User: The target is an ATP-dependent RNA helicase from Pentapetalae.

Target sequence: MDSTDSLNPNRALTDTRFSDLKPPLSRPVLDALTQAGFHHCTPVQATTIPLLCGYKDVAVDAATGSGKTLAFVVPLVEILRRSSSPPKPLQVMGIIISPTRELSSQIYSVAQPFIATLSNFKSVLLVGGVDVKADLKRIEEEGANLLIGTPGRLFDIMERLDILDFRNLEVTDPIS

Starting nanobody, numbered sequentially along the chain: EVQLVESGGGLVQAGGSLRLSCVASGITALSKRMAWYRQPPGNERDWVATILGVFTYYADSVKGRFTVSRDNAKNTLYLQMNSLEPEDTATYYCWDIKNKIWGQGTLVTVSS

Predicted structure:
């Protein structure tokens, strides 16, 4: 859980609450934040969350440590919520790419309460170290709408599974 | 209707360099989601590099030697390959991830 981001020695909480951000976060995300014990933003969260919510990108490069996970998970979930209907089981709607299996696993765990606010949304953790065939079978049986993992396993799976649909995986120009 | 055509392959000595091109037609702009894969003789296709918007990712075996880039004005994806090794011998394919379109491939042979 990324709750320590706001309490680390080098991170002071601001007076800005997540509920005070503009444009407003959705009620399900605010409820998930409250349930997880997050009420006030760190400086990076207060700056970054509104900025990223203004983009359409659903491909996240998570090169930084776990201390900034909420800063990109919250806006990613809000971007994914903009879809007017639940995705089909094999429609990939977003990806989070991180350099290590350990960081990918942490991101996956922190993201679950927020991903759960999306209707019929399946996230899958894809990291090396296990037989790729197990990942293929799980995706074929259960679906995958958000892929979280390391580059090699992610791009290997994306090539191997012809049945995955990437047409909704938006990567747009940065606004600035 | 999107078509991808790779070029720039050939025979090169170990330690040499080669730049591959992948030209997209049937679209007004090169997809922001492109990748390079390669198939060594007698083996499965391996991931080489991916470009997603401004972010680039590389297989461990090519990091520091290969650079993916694109020229949007020419609808072209590039793969700059430096310090080539015999193990880099393969047919190289570009892939449009969104449209699931593969090029025909271009053969790279690295001799010792």
């Amino acid at each position: 859980m990324d709750s320590t981001d706001s309490l680390n020695p080098n991170r002071a909480l601001t007076d800005t609450r997540f509920s005070d951000l503009k444009p407003p976060l959705s009620r399900p995300v605010l409820d998930a934040l409250t349930q997880a014990g997050f009420h006030h933003c760190t400086p990076v969260q207060a700056t970054t969350i509104p900025l990223l919510c203004g983009y359409k990108d659903v491909a996240v490069d998570a090169a930084t440590g776990s201390g900034k996970t909420l800063a990109f998970v919250v806006p990613l979930v809000e971007i994914l919520r903009r879809s007017s209907s639940p995705p089909k089981p094999l429609q990939v709607m977003g990806i989070i790419i991180s350099p290590t299996r350990e960081l990918s696993s942490q991101i996956y765990s922190v993201a679950q309460p927020f991903i759960a606010t999306l209707s019929n949304f399946k996230s899958v953790l894809l990291v090396g170290g296990v037989d790729v065939k197990a990942d293929l079978k799980r995706i074929e049986e259960e679906g995958a709408n958000l892929l979280i993992g390391t580059p090699g396993r992610l791009f290997d799976i994306m090539e191997r599974l012809d049945i995955l649909d990437f047409r909704n995986l938006e990567v747009t120009d940065p606004i600035s | 209707e999107v078509q991808l055509v790779e070029s720039g392959g050939g025979l090169v000595q170990a330690g040499g360099s080669l730049r591959l091109s992948c030209v997209a037609s049937g679209i007004t702009a090169l997809s922001k989601r492109m990748a390079w894969y390669r198939q060594p003789p007698g083996n499965e296709r391996d991931w080489v590099a991916t470009i997603l918007g401004v972010f680039t990712y590389y297989a461990d075996s090519v990091k520091g030697r290969f650079t993916v880039s694109r020229d949007n004005a020419k609808n072209t994806l590039y793969l700059q390959m430096n310090s080539l090794e015999p193990e880099d011998t393969a047919t190289y394919y570009c892939w449009d991830i969104k449209n699931k379109i593969w090029g025909q491939g271009t053969l790279v042979t690295v001799s010792s």

All structures and binding changes here are computed predictions, not measurements.

Consider T50I in the binder's CDR2. Does it raise, lower or preserve binding?

Advisor: It lowers predicted binding, so Thr50 stays. Both threonine and isoleucine rest against the target's helical Phe155, but three other binder contacts disappear: Leu52 with target Phe155, Tyr57 with Pro151, and Lys100 with Phe166. The bulkier side chain may nudge its neighbours out of place.

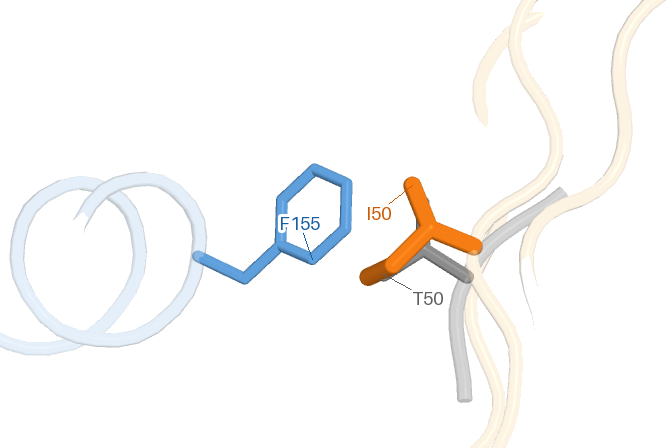
T50I beside target Phe155, with the old side chain gray, the new one orange and the target blue. Throughout, dashed lines are the polar contacts of just the one model drawn; the description keeps to bonds found in a majority of the models.

User: Should Y57M, also in CDR2, be avoided?

Advisor: Yes, predicted binding drops sharply. The binder's Tyr57 hydrogen-bonds to target Asp61 and lies against target Ile97, Pro151 and Phe155. With methionine, the binder cannot be placed reliably. A flexible chain with neither ring nor hydroxyl probably cannot serve this mixed polar and hydrophobic patch.

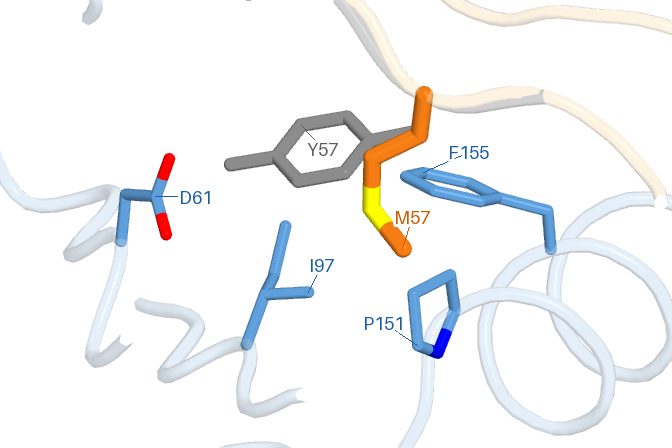
Y57M laid onto the earlier design's pose, with target Asp61, Ile97, Pro151 and Phe155.

User: Assume Y57T/W95Y/K100T is introduced. Is binding predicted to drop?

Advisor: Yes, it is predicted to drop steeply, and no dependable pose emerges. Besides Tyr57, the variant gives up two CDR3 residues: Trp95, which covers target Met158 and Glu159, and Lys100, which hydrogen-bonds to the target backbone at Asp162 and Leu164. Their shares of the loss cannot be separated.

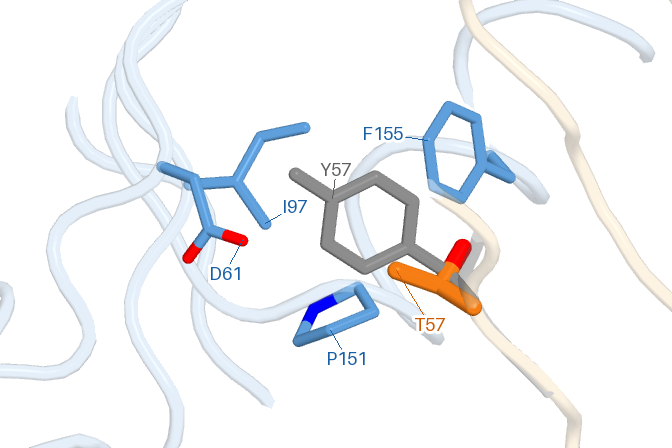
Y57T overlaid on the earlier pose, near target Asp61, Ile97, Pro151 and Phe155.

User: How would I97M in CDR3 change the binder's engagement with the target?

Advisor: It leaves modelled engagement about unchanged, so the starting design stays. The binder's Ile97 touches target Phe166, and the longer methionine also reaches Phe155 and Met158. Meanwhile, binder Lys32 loses target Val171. Touching more residues does not necessarily improve a design.

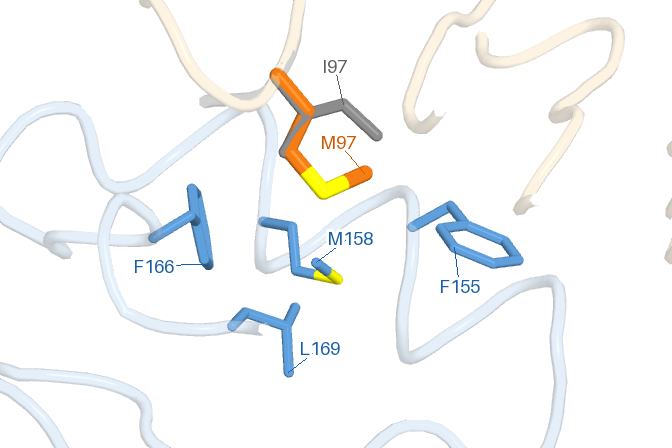
I97M among target Phe155, Met158, Phe166 and Leu169.

User: True or false: compared with the best design so far, K98D/N99D in CDR3 changes binding very little.

Advisor: False; predicted binding improves, and both replacements carry forward. Binder Lys98 lies against target Arg167, whereas Asp98 only grazes it and Phe166. Position 99 makes no lasting contact either way. Elsewhere, binder Leu52 gains target Val171, and Phe55 gains target Asp57 and Ala59, while binder Lys32 loses Val171 and Arg33 loses its hydrogen bonds to the target backbone. This mixed exchange does not clearly explain the gain.

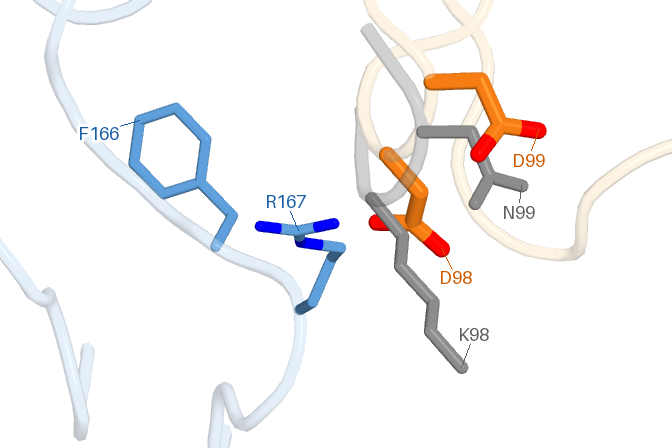
K98D/N99D with target Phe166 and Arg167.

User: Consider F55N/K100D, in CDR2 and CDR3. Does it raise, lower or preserve binding?

Advisor: It greatly lowers predicted binding and leaves the pose uncertain. Binder Phe55 spreads across target Asp57, Val58, Ala59, Val171 and Asp173, a surface asparagine is probably too small to cover. Aspartate also cannot donate the hydrogen bonds that Lys100 offers the target backbone. Either replacement could contribute.

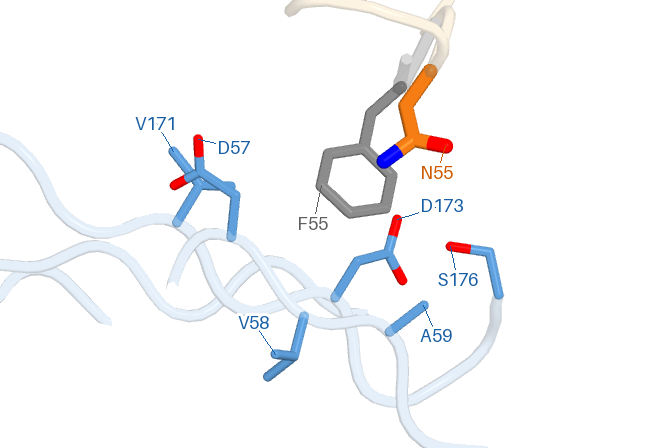
F55N laid onto the earlier pose, with target Asp57, Val58, Ala59, Val171 and Asp173.

User: Should R33I in CDR1 be avoided?

Advisor: Not necessarily; it is predicted to be about neutral, though it is not adopted. Binder Arg33 leans on target Leu169, while isoleucine merely brushes Ile95, Phe166 and Leu169. The pose shifts: binder Phe55 trades target Asp57, Ala59 and Val171 for Asp61, Tyr57 bonds to Asp61, and Lys32 regains Val171. These changes may offset one another.

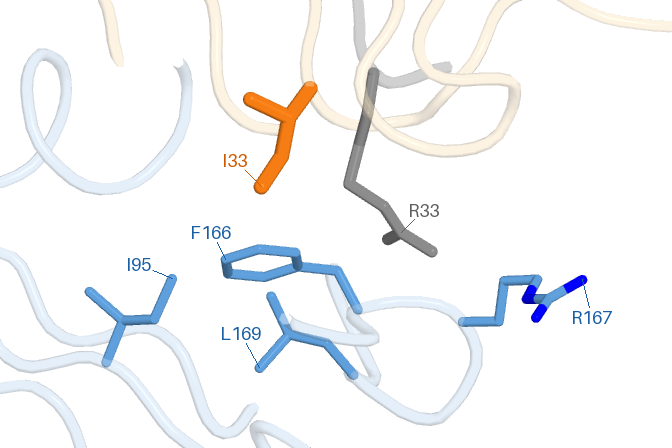
R33I near target Ile95, Phe166, Arg167 and Leu169.

User: Assume R33Q/F55S/K100R is introduced. Is binding predicted to drop?

Advisor: Yes, it is predicted to fall a long way. Binder Gln33 only skims target Leu169 and Val171, Ser55 replaces the ring's broad packing with a hydrogen bond to target Asp173, and Tyr57 loses that aspartate. Binder Arg100 does bond to the target backbone at Met158, Leu161, Asp162 and Leu164, and Glu44 gains a salt bridge to target Arg160. The added polar contacts may not repay the lost packing, though no replacement is isolated.

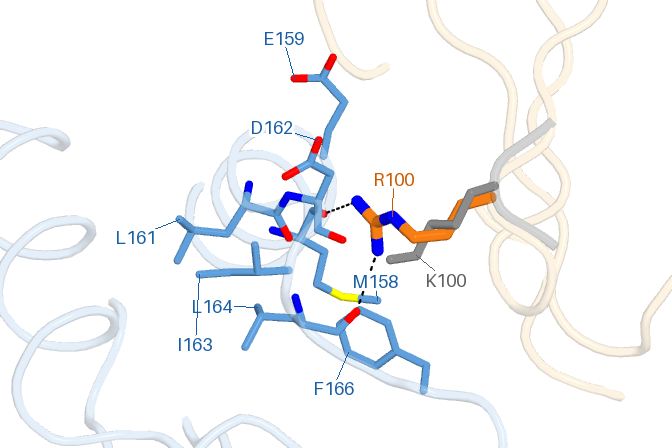
K100R beside target Met158, Leu161, Asp162 and Leu164.

User: How would Y57M change engagement now that Asp98 and Asp99 are present?

Advisor: It greatly weakens predicted engagement. Here binder Tyr57 hydrogen-bonds to target Asp173 while still contacting target Ile97, Pro151 and Phe155. Methionine again yields no trustworthy pose, suggesting that tyrosine matters whichever aspartate it pairs with.

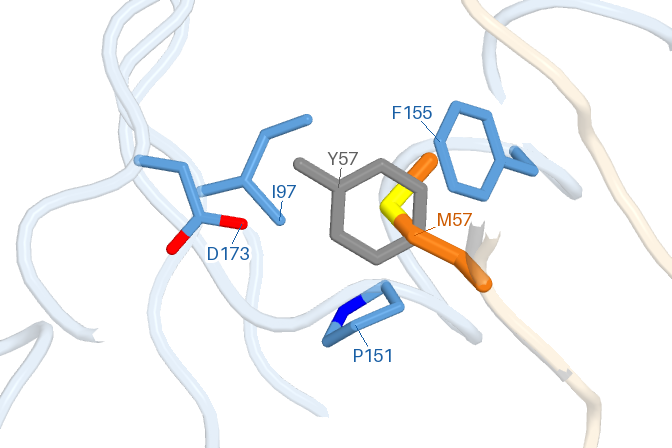
Y57M overlaid on the earlier pose, with target Ile97, Pro151, Phe155 and Asp173.

User: True or false: compared with the best design so far, F55N alone changes binding very little.

Advisor: False; computed binding deteriorates. Binder Phe55 spans the target surface around Ala59 and Val171, but Asn55 finds no stable partner. Binder Leu52 also loses Val171, and Tyr57 moves from target Asp173 to Asp61. New contacts from binder Arg33 to target Leu169 and Val171 apparently do not compensate in this design.

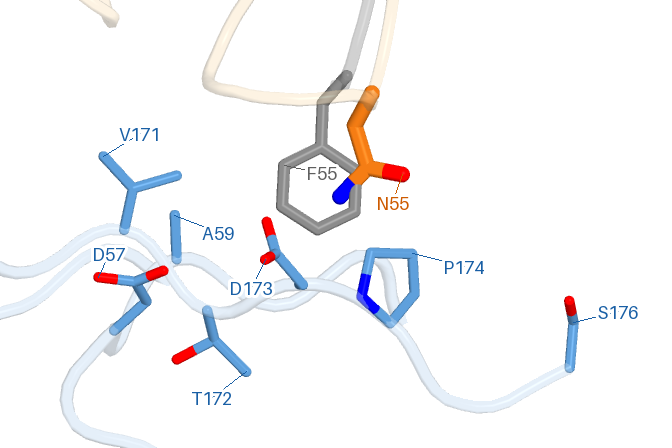
F55N with target Asp57, Ala59, Val171 and Asp173.

User: Consider T50S/L52I/Y57R, all in CDR2. Does it raise, lower or preserve binding?

Advisor: It lowers predicted binding severely, with no reliable placement of the binder. All three original residues touch target Phe155, and Leu52 also meets Val171. Putting charged arginine against this largely hydrophobic patch is a plausible cause, but the other replacements may contribute.

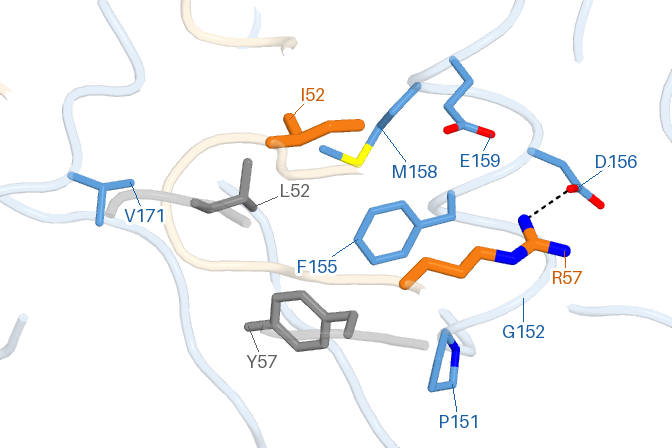
Y57R and L52I near target Pro151, Phe155, Met158 and Val171.

User: Should D98R in CDR3 be avoided?

Advisor: No, it boosts predicted binding and is kept. Where binder Asp98 hardly reaches the target loop, Arg98 settles against Arg167. Binder Lys32 gains target Val171 and Asp173, and Arg33 bonds to the backbone of Phe166, although Leu52 loses Val171 and Phe55 loses target Asp57 and Ala59. Simple charge pairing would favor aspartate beside Arg167, so arginine's reach or the adjusted CDR1 contacts may matter more.

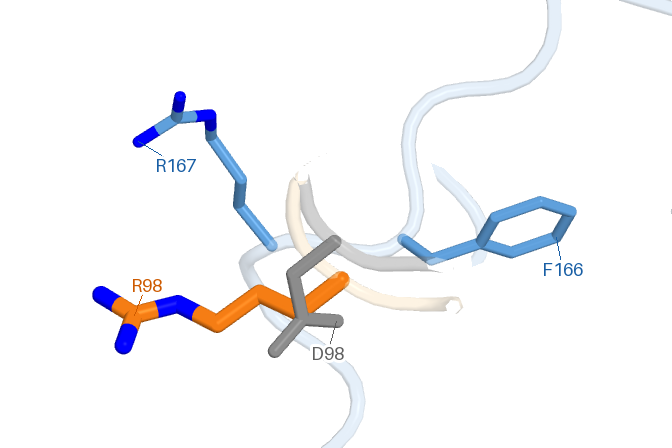
D98R beside target Phe166 and Arg167.

User: Assume V54T/Y57L/W95G is introduced. Is binding predicted to drop?

Advisor: Yes, a large drop is predicted, and the pose becomes unreliable. Binder Val54 touches target Pro174, Tyr57 links Asp61 with the patch around Phe155, and Trp95 covers Met158 and Glu159. Removing both aromatic side chains probably strips away much of the packing, though the individual effects are unresolved.

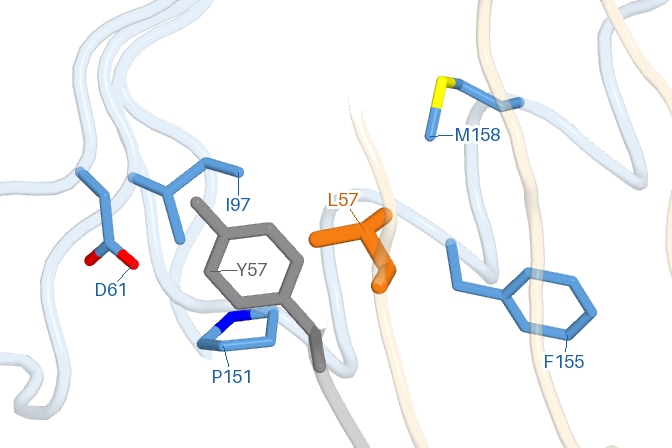
Y57L with target Asp61, Ile97, Pro151 and Phe155.

User: How would I97V in CDR3 change the binder's engagement?

Advisor: It weakens modelled engagement sharply. Binder Val97 still touches target Phe166, as isoleucine does, while Lys32 loses target Val171 and Asp173. These modest changes do not explain so large an effect from trimming one carbon.

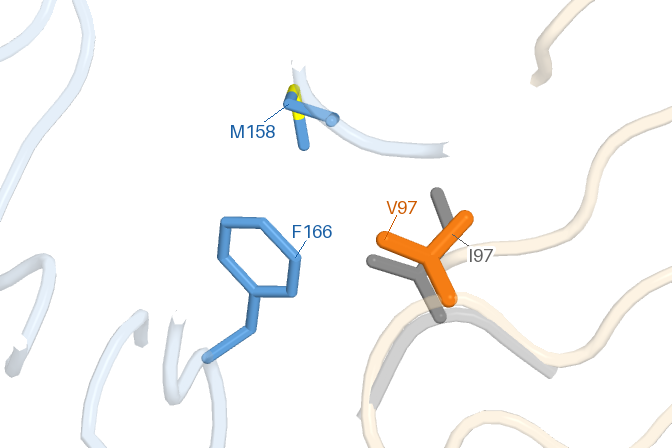
I97V beside target Met158 and Phe166.

User: True or false: compared with the best design so far, L30R/R33I/L52M changes binding very little.

Advisor: False; predicted binding improves, and all three carry forward. In CDR2, Leu52 touches target Phe155, whereas Met52 reaches target Ala59, Asp61 and Ile97 on the strands, plus Val171. In CDR1, Ile33 keeps arginine's packing with target Leu169 and Val171 without its backbone hydrogen bonds, and position 30 has no consistent contact before or after. Binder Ile97 gains target Phe155, while Lys32 loses Asp173. Flexible methionine may fit the strand surface better, but the credit belongs to the set.

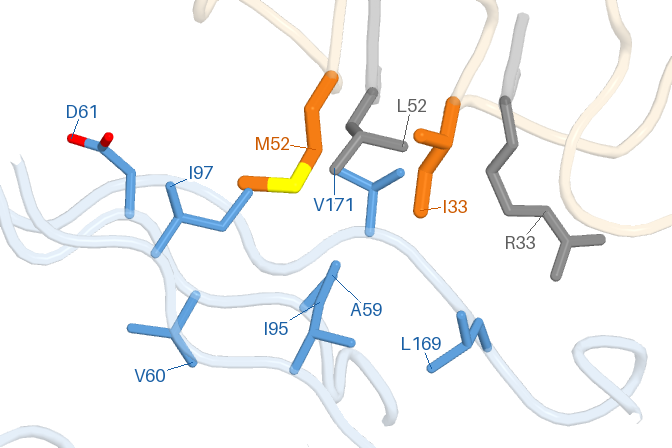
L52M and R33I among target Ala59, Asp61, Ile97, Leu169 and Val171.

User: Consider I97V on this updated design. Does it raise, lower or preserve binding?

Advisor: It roughly preserves predicted binding, and Ile97 stays. The shorter valine keeps target Phe166 but no longer reaches Phe155. Since the same replacement is costly without L30R/R33I/L52M, its effect evidently depends on the rest of the binder.

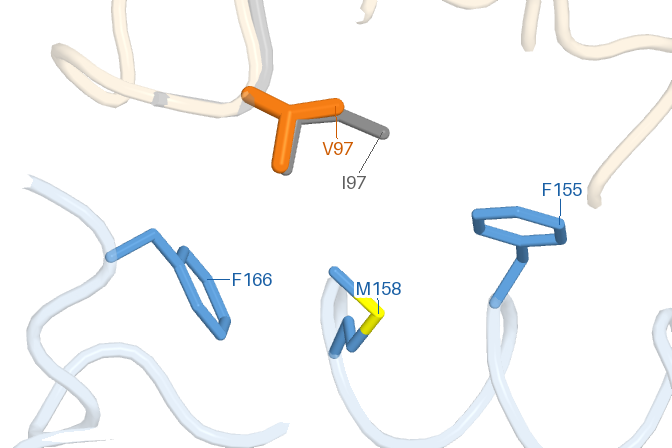
I97V with target Phe155, Met158 and Phe166.

User: Should K32H/F55N, in CDR1 and CDR2, be avoided?

Advisor: Yes, binding is expected to drop. Binder Lys32 rests on target Val171, while histidine only grazes Thr172. Asn55 retains phenylalanine's contact with target Asp61, and binder Ile97 slides from target Phe155 to Met158. Losing lysine's reach could matter here, but the pair does not isolate it.

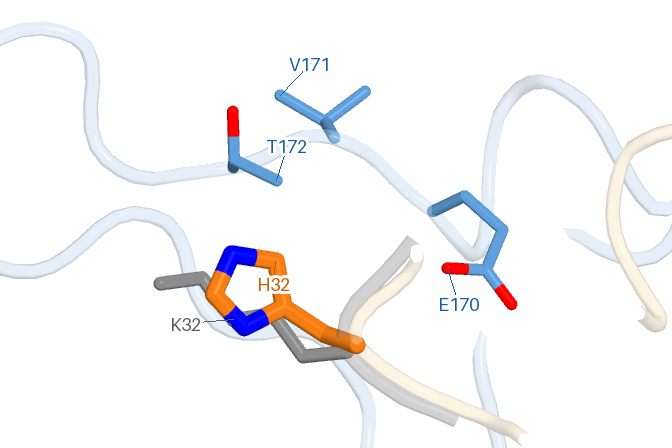
K32H near target Glu170, Val171 and Thr172.

User: Assume A29I/F55N/I97V is introduced. Is binding predicted to drop?

Advisor: No, it is predicted to stay about level, and the variant is not adopted. Position 29 in CDR1 has no steady partner either way, Asn55 keeps target Asp61, and Val97 keeps Phe166 but loses Phe155. Binder Arg30 gains target Asp173, while Tyr57 loses Phe155. The ring at position 55 may matter less when it touches only Asp61, or the accompanying replacements may compensate.

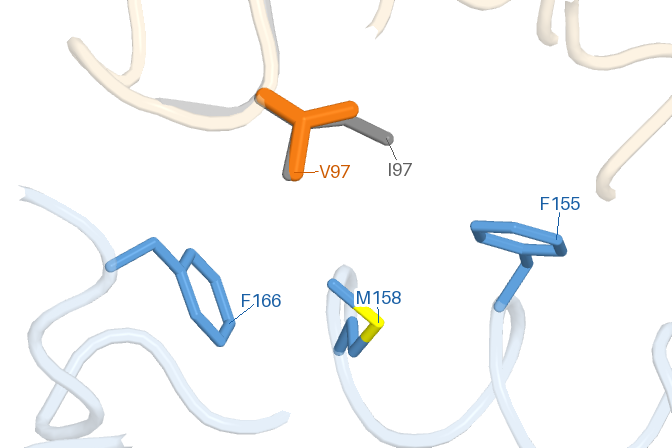
I97V near target Phe155, Met158 and Phe166.

User: Which design is best overall?

Advisor: The one carrying L30R/R33I/L52M/K98R/N99D relative to the start. It is predicted to bind far better than the starting nanobody, and its interface is modelled with confidence.

Final sequence: EVQLVESGGGLVQAGGSLRLSCVASGITARSKIMAWYRQPPGNERDWVATIMGVFTYYADSVKGRFTVSRDNAKNTLYLQMNSLEPEDTATYYCWDIRDKIWGQGTLVTVSS

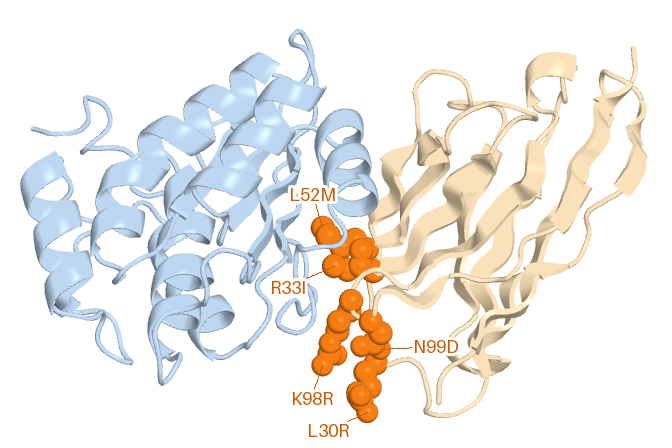
The final complex, with the target pale blue, the binder pale orange and the side chains that differ from the start as orange spheres.

User: What does this target want from a binder?

Advisor: The predictions favor aromatic cover for the target helix from Pro151 to Glu159, supplied by binder Tyr37, Trp47, Tyr57, Trp95 and Trp102. Tyr57, which also hydrogen-bonds to target Asp61, has the strongest support, since every variant replacing it fares far worse. Nearby, small Thr50 is preferred to isoleucine.

The target's strands and loops appear to suit hydrophobic side chains: binder Met52 and Ile33, favored as a set with Arg30, and binder Ile97 against target Phe155 and Phe166. Charged binder residues complete the modelled interface, with Lys32 on target Val171, Arg98 along Arg167, Lys100 bonding to the backbone of Asp162 and Leu164, and Glu44 pairing with Arg160.

The predictions argue against replacing Tyr57 or trading broad packing for extra hydrogen bonds. Changes to Trp95 and Lys100 also look risky, though they appear only in combinations. Shrinking binder Phe55 or Ile97 is tolerated in some settings and costly in others, and never brings a predicted gain.